# Mutating a nanobody against a Bacteroidota glycosyltransferase

The target is a glycosyltransferase from Bacteroidota, or possibly one domain of it: MTDSLLIVFTKNLVEGKVKTRLAKSIGDRAALQVYTLLLEHTKSITADLNFNTRVGYSEYADDKDTWNISEVSKFIQQGSDLGERMKQAFEEGFKDGFRKVILIGGDCFNLKSRHLKAAFDALDDKNFVFGPALDGGYYLIGMRYMYEQLFQNKSWGTDTVLKDTLEDLKDEAVFLLEPLNDIDTLEDLKACQPLLNQIELND

The starting binder is a 116-residue nanobody: QVQLQESGGGLVQAGGSLRLSCAASGNDSSIYLAGWYRQAPGKEREFVAGIVLYYTSYADSVKGRFTISRDNAKNTVYLQMNSLKPEDTAVYYCAARPLGTRFKYWGQGTQVTVSS

Co-folded model of the target and the binder:
């Protein structure tokens, strides 16, 4: 058994409840299609890697999506906001004996298996790892021990999240992956031609 | 609107040094997250170096030779490239997210050629 845990946060595949900012530009159905493709991409880059994977759902554990229960375990995110939900997911991972825990949100089409491998490798000698998102958040966060401050006093969904998180860690051993772009707006989607070519737009 | 302009590229002998600059201009051009990427002919664009606040990161191929830095007063990000090798030959691109904007901006690229 590896001591490495990957946590994937996902929303349930419900029209009107995913990619709502993007949906304002392209409609709920197309936004769901985009999110479904992002989820499939996230699954593909985690396949055949040597770590345990848990998939956390926003409302209910989905047993009919791309995630095969024989390959991953599934859970329901717990907490009143994103920070509390992430905090609890890390706490459960450390409680279960994992020593390197990484969480991703699955919104980044340019995220690859090599980024996941580099992140776990970095936790061999760094305490924290981040993948900076170009919207001011992060696409990946990992740690070797629980540091609750990272999940406190953050304006989730704003461009201040990564900056404030790194300031909490200014005296810590931190590794940064290359910055990547999350898919959240029409402009983000337009900048990602392979994904754009796979969807049908209704406007 | 924010614009990024790279400068400082050119031809240099192996073992030499160059300093690339990426200057941001526009309404709100303060930069806290920036990166340098490069693309050699026939290859995919690859990450070279990044800076977020006071943290830096480097590709393994350039660690110890390249240094990224930022001058907030000039809204400029630098890449100091020492001990250059022919395999560093590429077009170098700056990418940055100025504070208060939602979008990543790319510069137009500057050519670096390292002769053996």
């Amino acid at each position: 058994m590896t001591d490495s845990l990957l946590i994937v946060f996902t929303k349930n595949l419900v029209e009107g409840k995913v990619k709502t900012r993007l949906a304002k530009s392209i409609g709920d159905r197309a936004a769901l299609q985009v999110y479904t493709l992002l989820l499939e991409h996230t699954k593909s880059i985690t396949a055949d890697l040597n770590f345990n994977t848990r998939v956390g759902y926003s409302e209910y554990a989905d047993d009919k999506d791309t995630w095969n229960i024989s390959e991953v375990s599934k859970f329901i995110q717990q907490g009143s906001d994103l920070g509390e939900r992430m905090k609890q997911a890390f706490e459960e991972g450390f409680k279960d004996g994992f020593r390197k825990v990484i969480l991703i949100g699955g919104d980044c089409f340019n995220l690859k298996s090599r980024h996941l491998k580099a992140a776990f490798d970095a936790l061999d000698d760094k305490n924290f790892v981040f993948g900076p998102a170009l919207d001011g958040g992060y696409y990946l966060i990992g740690m070797r021990y629980m540091y609750e401050q990272l999940f406190q006093n953050k304006s989730w969904g704003t461009d201040t999240v990564l900056k404030d998180t790194l300031e909490d860690l200014k005296d810590e051993a931190v590794f940064l992956l290359e910055p990547l772009n999350d898919i959240d707006t029409l402009e983000d989607l337009k900048a990602c031609q392979p994904l754009l070519n796979q969807i049908e737009l209704n406007d | 609107q924010v614009q990024l302009q790279e400068s400082g590229g050119g031809l240099v002998q192996a073992g030499g040094s160059l300093r690339l600059s990426c200057a941001a201009s526009g309404n709100d051009s303060s930069i806290y997250l920036a990166g340098w990427y490069r693309q050699a002919p026939g290859k995919e664009r690859e990450f070279v170096a990044g800076i977020v606040l006071y943290y830096t990161s480097y590709a393994d191929s350039v660690k110890g030779r390249f240094t990224i830095s930022r001058d907030n007063a000039k809204n400029t990000v630098y890449l100091q490239m020492n001990s250059l090798k022919p395999e560093d030959t590429a077009v170098y691109y700056c990418a940055a997210r100025p504070l208060g904007t939602r979008f990543k901006y790319w510069g137009q690229g500057t050519q670096v050629t390292v002769s053996s």

The site comprises a target helix bearing Leu162, Lys163, Leu166, Glu167 and Leu169, strand residues Pro132, Val174 and Leu176, and neighbouring loops that include Leu134, Asp135 and Asp159. Numbering is sequential along each chain and follows no antibody scheme.

All structures and binding effects here come from prediction, not laboratory measurement. Each candidate is made from, and compared with, the best design so far, called the parent.

## Candidate 1: R102K

Lysine replaces Arg102 in the binder's CDR3. The starting design has no reliable placement on the target, so the arginine has no assignable partners. It seems from the prediction that the R102K variant binds more strongly, and it becomes the parent. Lys102 holds no consistent contact in this model, leaving the gain unexplained.

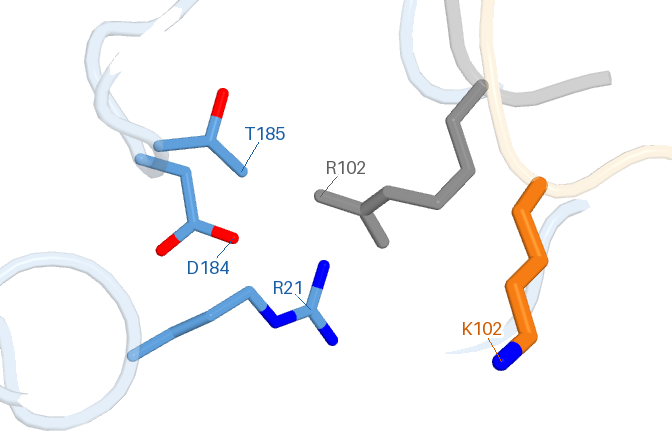
R102K near target Arg21, Asp184 and Thr185, with the old side chain gray, the new one orange and target residues blue. These views use one predicted model apiece and draw its polar contacts as dashes; some don't hold up in repeat predictions, and the text doesn't count them.

## Candidate 2: G100P

The backbone of Gly100, in CDR3, hydrogen-bonds to target Asp159. What proline does here is reduce predicted binding, so the parent stays. The model can no longer place the nanobody with confidence. Proline lacks an amide hydrogen and restricts the backbone, either of which could disrupt this contact.

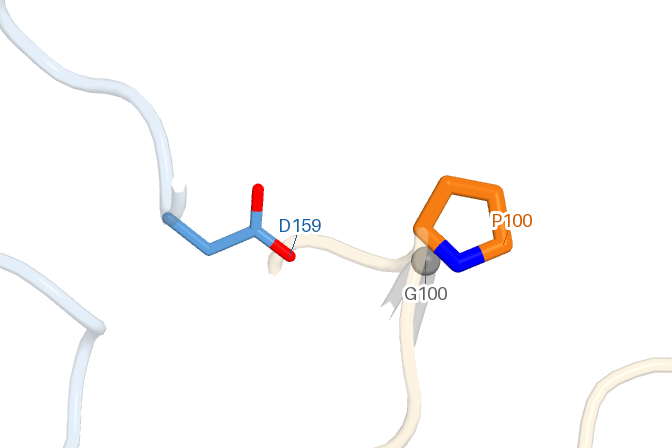
G100P beside target Asp159.

## Candidate 3: L33P

Leu33, in CDR1, rests against target Leu134. As a result of L33P, computed affinity decreases sharply, and the mutation is discarded. No dependable binding arrangement remains. Proline probably both removes a nonpolar contact and distorts the backbone that presents it.

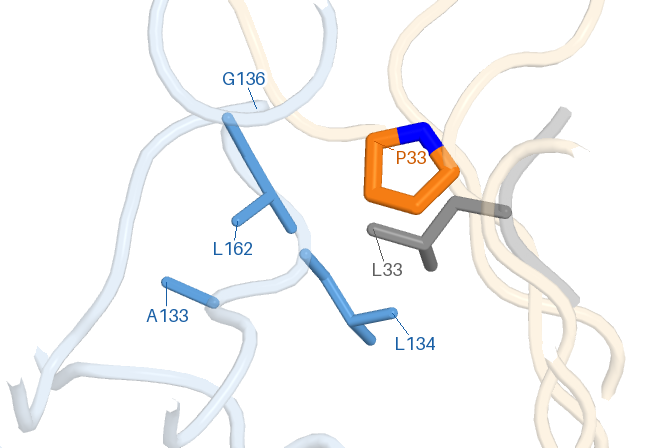
L33P with target Ala133, Leu134, Gly136 and Leu162.

## Candidate 4: G100S

Serine now replaces Gly100, whose backbone bonds to target Asp159. Owing to G100S, the modelled complex weakens greatly, and glycine stays. The nanobody's placement becomes uncertain. Serine keeps the amide hydrogen, so the likelier problem, shared with proline, is that this position has little room or needs a backbone shape that favors glycine.

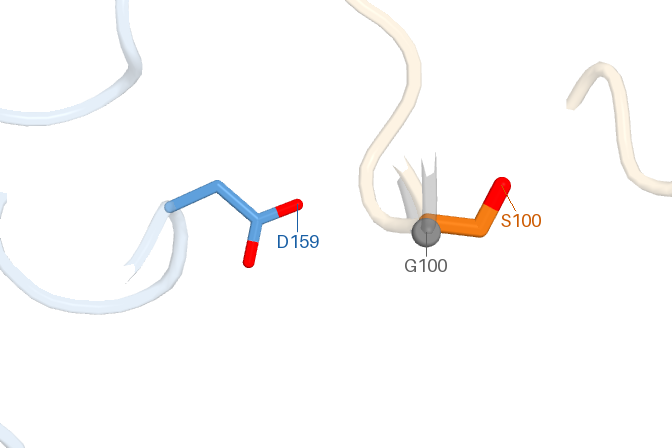
The G100S variant laid onto the parent's pose, beside target Asp159.

## Candidate 5: Y32D and K104Y

Two binder positions change together. Tyr32, in CDR1, hydrogen-bonds to the backbone of target Asp159 and lies against Lys163. Lys104, in CDR3, touches target Leu134 and Asn181, hydrogen-bonds to the latter and forms a salt bridge with Asp188. The double variant is predicted to bind better and becomes the parent.

Asp32 only grazes target Asp159 and Lys163, while Tyr104 keeps just the Leu134 contact. Elsewhere in CDR3, Arg97 shifts its hydrogen bond from the backbone of target Asp135 to that of Leu134, the Thr101 backbone bonds to target Asp159, and Lys102 meets target Asp135. Binder Tyr37 loses its bond to the target's Pro179 backbone, and binder Val52 leaves Pro132. The interface appears to reseat, and neither mutation can be credited alone.

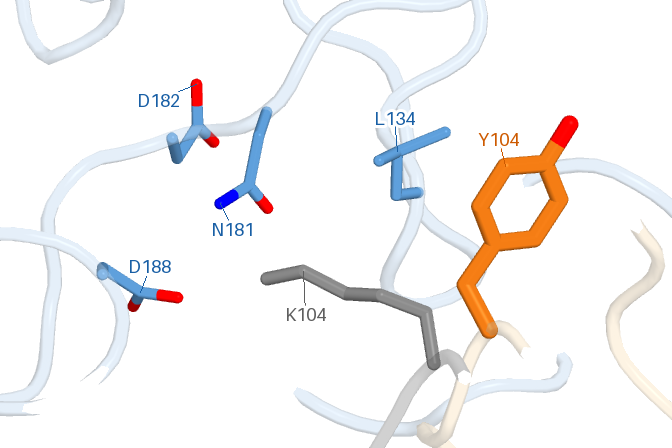
K104Y with target Leu134, Asn181, Asp182 and Asp188.

## Candidate 6: T56I

Thr56, in CDR2, makes only glancing contact with target Leu176. The T56I variant seems, in the model, to bind far less strongly and is set aside. It has no well-defined position on the target. So marginal a contact does not explain the loss; the threonine may instead help shape CDR2.

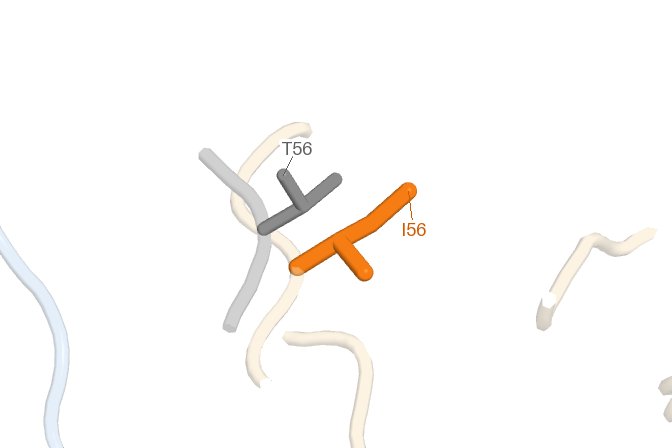
T56I, with no target residue close enough to be drawn.

## Candidate 7: K102N

Binder Lys102 now lies along target Asp135 and Thr158 and hydrogen-bonds to the backbone of Gly157. What K102N does is lower predicted affinity, so lysine stays. Asn102 merely brushes target Asp135 and Asp159, and binder Leu99 loses its hold on target Lys163. Asparagine is probably too short for the Gly157 bond, and it brings no positive charge to this acidic patch.

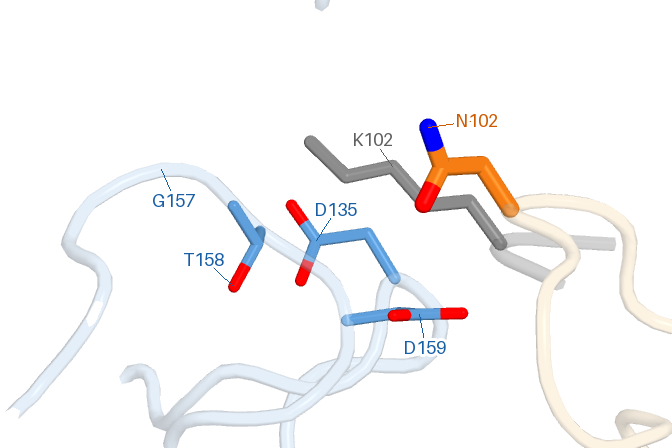
K102N with target Asp135, Gly157, Thr158 and Asp159.

## Candidate 8: Y55G

Tyr55, in CDR2, sits against target Leu166, Val174 and Leu176 and hydrogen-bonds to the backbone of Leu169. With Y55G, computed affinity falls steeply, and the parent is unchanged. The model finds no convincing complex. Removing the side chain presumably leaves this hydrophobic patch uncovered.

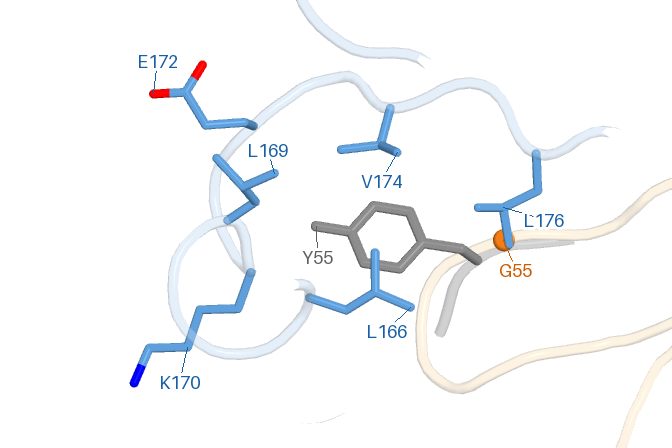
Y55G with target Leu166, Leu169, Val174 and Leu176.

## Candidate 9: Y55D

Aspartate takes the place of the same tyrosine, with its three nonpolar partners and its backbone bond. Owing to Y55D, the predicted complex is much weaker, and the mutation is dropped. Again no reliable placement emerges. A short, charged side chain is likely a poor fit among leucines and valine, where it would shed water without compensation.

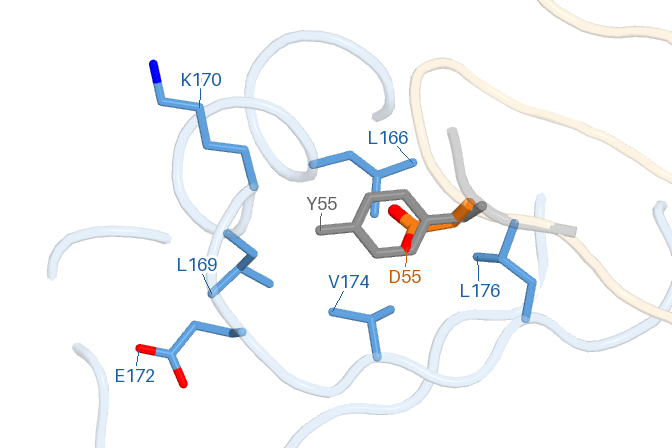
Y55D with target Leu166, Leu169, Val174 and Leu176.

## Candidate 10: K102R and Y104I

Arginine returns in place of Lys102, which contacts target Asp135, Gly157 and Thr158, and isoleucine replaces Tyr104, which leans on target Leu134. This variant is expected to bind far worse and is not kept. Its position on the target is unresolved. Both mutations disturb CDR3 contacts, and this comparison cannot apportion the loss.

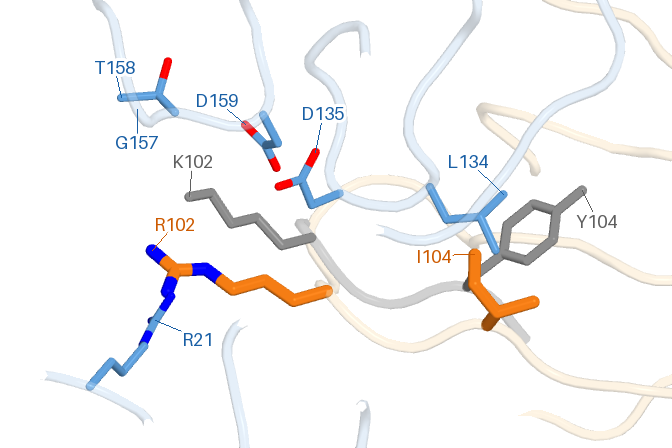
K102R and Y104I with target Leu134, Asp135, Gly157, Thr158 and Asp159.

## Candidate 11: K102Y

Tyrosine replaces binder Lys102 beside target Asp135, Thr158 and the Gly157 backbone. The prediction suggests that this variant binds much less strongly, so the parent stands. No trustworthy complex forms in the model. A rigid, neutral ring probably cannot imitate a slender chain with a charged tip.

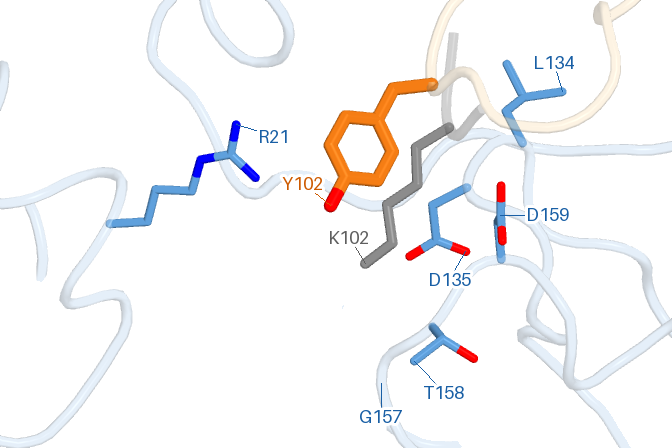
K102Y with target Asp135, Gly157, Thr158 and Asp159.

## Candidate 12: Y104I

Binder Tyr104, the neighbour of target Leu134, now changes on its own. What Y104I does is cut predicted binding severely, and tyrosine is retained. The nanobody has no settled placement, so this mutation alone could account for the loss in candidate 10. Hydrophobicity is apparently insufficient: a side chain branched near the backbone may not reach Leu134 as tyrosine and the earlier lysine do.

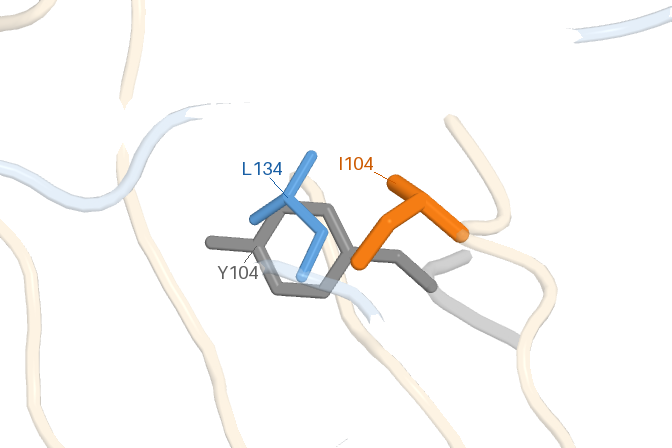
Y104I beside target Leu134.

## Candidate 13: D32Q

Binder Asp32 lies at the edge of contact with target Asp159 and Lys163. As a result of D32Q, modelled affinity decreases, and aspartate stays. Gln32 nevertheless settles against target Lys163, and binder Arg97 gains a salt bridge with target Asp159. These contacts do not explain the decline, though losing a negative charge near Lys163 may contribute.

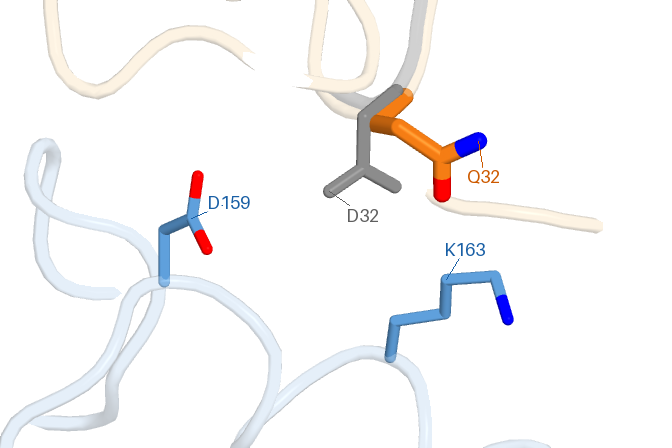
D32Q with target Asp159 and Lys163.

## Candidate 14: Y55L

Leucine replaces binder Tyr55, which covers target Leu166, Val174 and Leu176 and bonds to the Leu169 backbone. Owing to Y55L, the computed complex strengthens, and this candidate becomes the parent.

Leu55 keeps all three nonpolar contacts without the hydrogen bond. Binder Tyr54 gains bonds to the backbones of target Leu166 and Leu169, and binder Ser57 gains one to that of Leu176. Together with the glycine and aspartate results, this suggests that position 55 needs hydrophobic bulk, and that leucine's smaller size lets its neighbours settle closer.

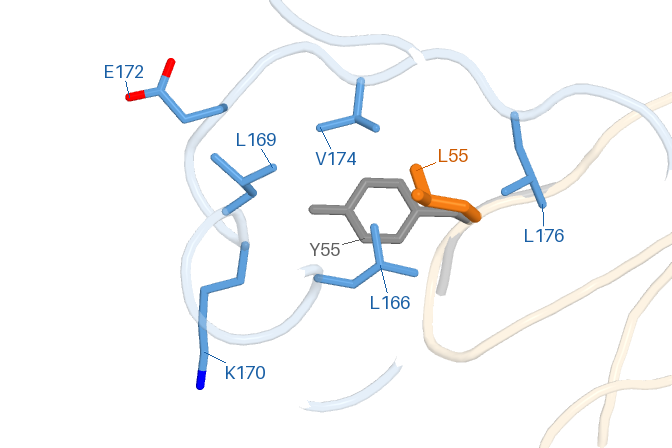
Y55L with target Leu166, Leu169, Val174 and Leu176.

## Candidate 15: L99S

Leu99, in CDR3, only skims target Asp159 and Lys163. The L99S variant is predicted to bind far better and is carried forward. Ser99 hydrogen-bonds to target Lys163, and binder Asp32 now forms a salt bridge with the same lysine. There are costs: Asp32 approaches the like-charged target Asp159, and binder Thr101 loses its backbone bond to that residue. A small polar side chain probably suits these charged surroundings and clears the way for the ion pair.

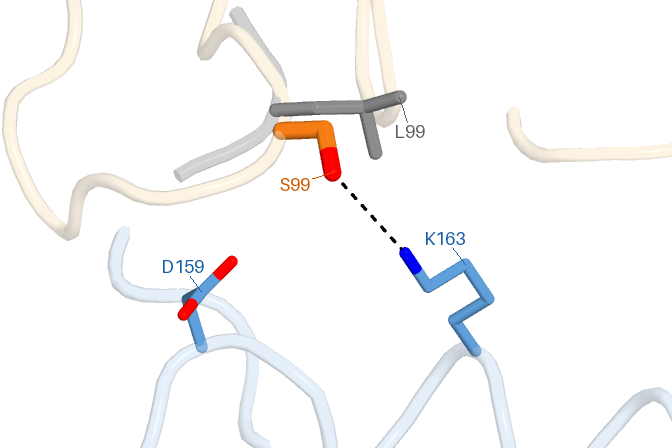
L99S with target Asp159 and Lys163.

## Candidate 16: Y54W

Tyr54, in CDR2, hydrogen-bonds to the backbones of target Leu166 and Leu169 and rests on Leu166 and Lys170. In the model, the Y54W variant appears to bind more strongly, making it the new parent. Trp54 gives up both bonds but lies across target Leu166, Leu169 and Lys170. The broader ring likely buries enough nonpolar surface to outweigh that loss.

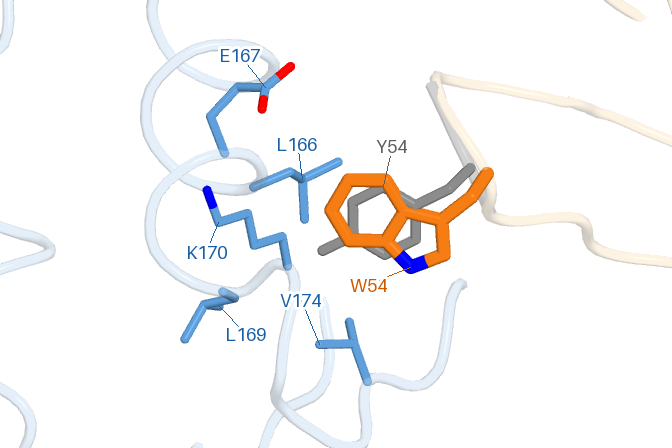
Y54W with target Leu166, Glu167, Leu169, Lys170 and Val174.

## Candidate 17: K102T

Threonine replaces binder Lys102, which still touches target Asp135 and Thr158 and bonds to the Gly157 backbone. The effect of K102T is to reduce predicted binding, so it is not adopted. Thr102 contacts target Asp135 and Asp159, and binder Asp32 presses against target Lys163, but the Gly157 bond is gone. Like asparagine, threonine probably lacks the needed reach and charge.

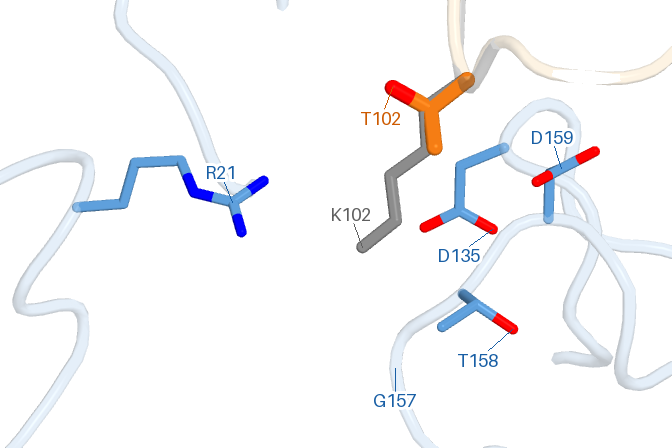
K102T with target Asp135, Gly157, Thr158 and Asp159.

## Candidate 18: G100D

Aspartate replaces binder Gly100, still bonded through its backbone to target Asp159. As a result, computed affinity drops, and the parent is retained. Asp100 makes only faint contact with target Asp159, and the backbone bond disappears. Binder Asp32 no longer sits close to Asp159, but that relief is evidently insufficient. Charge repulsion may contribute, although the proline and serine results suggest that adding a side chain is itself the difficulty.

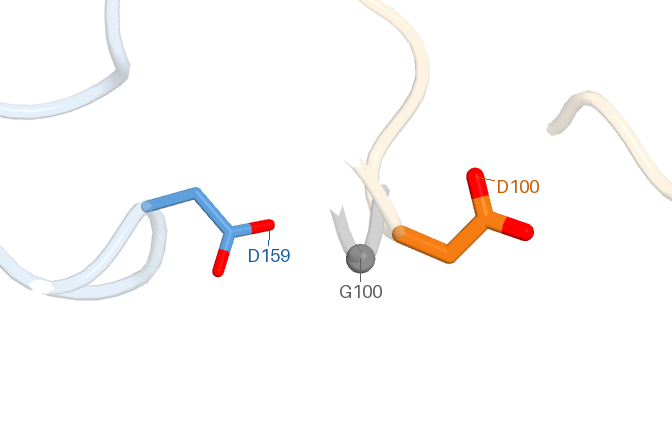
G100D beside target Asp159.

## The resulting design

The best design is candidate 16, which carries Y32D, Y54W, Y55L, L99S, R102K and K104Y. It has a confidently modelled interface and is predicted to bind far better than the starting nanobody.

Its sequence is: QVQLQESGGGLVQAGGSLRLSCAASGNDSSIDLAGWYRQAPGKEREFVAGIVLWLTSYADSVKGRFTISRDNAKNTVYLQMNSLKPEDTAVYYCAARPSGTKFYYWGQGTQVTVSS

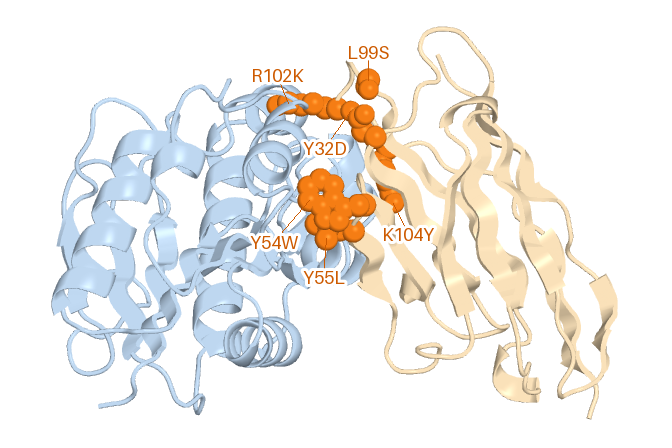
The whole final complex, with the target pale blue, the binder pale orange and side chains that differ from the start as orange spheres.

## What this target wants from a binder

The predictions favor a hydrophobic CDR2. Binder Val52, Leu53, Trp54 and Leu55 all meet target Leu166 and together spread from Leu162 to Leu176, where binder Ser57 adds a backbone hydrogen bond. A broad aromatic ring suits position 54 and leucine suits 55, even at the cost of hydrogen bonds. Nearby, binder Leu33 and Tyr104 cover target Leu134, while framework Phe47 rests on target Glu178 and Pro179.

At the charged part of the site, the models favor complementary charges with room to pair. Binder Asp32 pairs with target Lys163, apparently helped by the small, polar Ser99. Binder Arg97 forms a salt bridge with target Asp159, Gly100 bonds to that aspartate through its backbone, and the long, flexible Lys102 reaches past target Asp135 to the Gly157 backbone.

The predictions disfavor proline at binder position 33, glycine or aspartate at 55, glutamine at 32, and isoleucine at 56 or 104. They also disfavor neutral substitutes for Lys102 and every tested replacement of Gly100.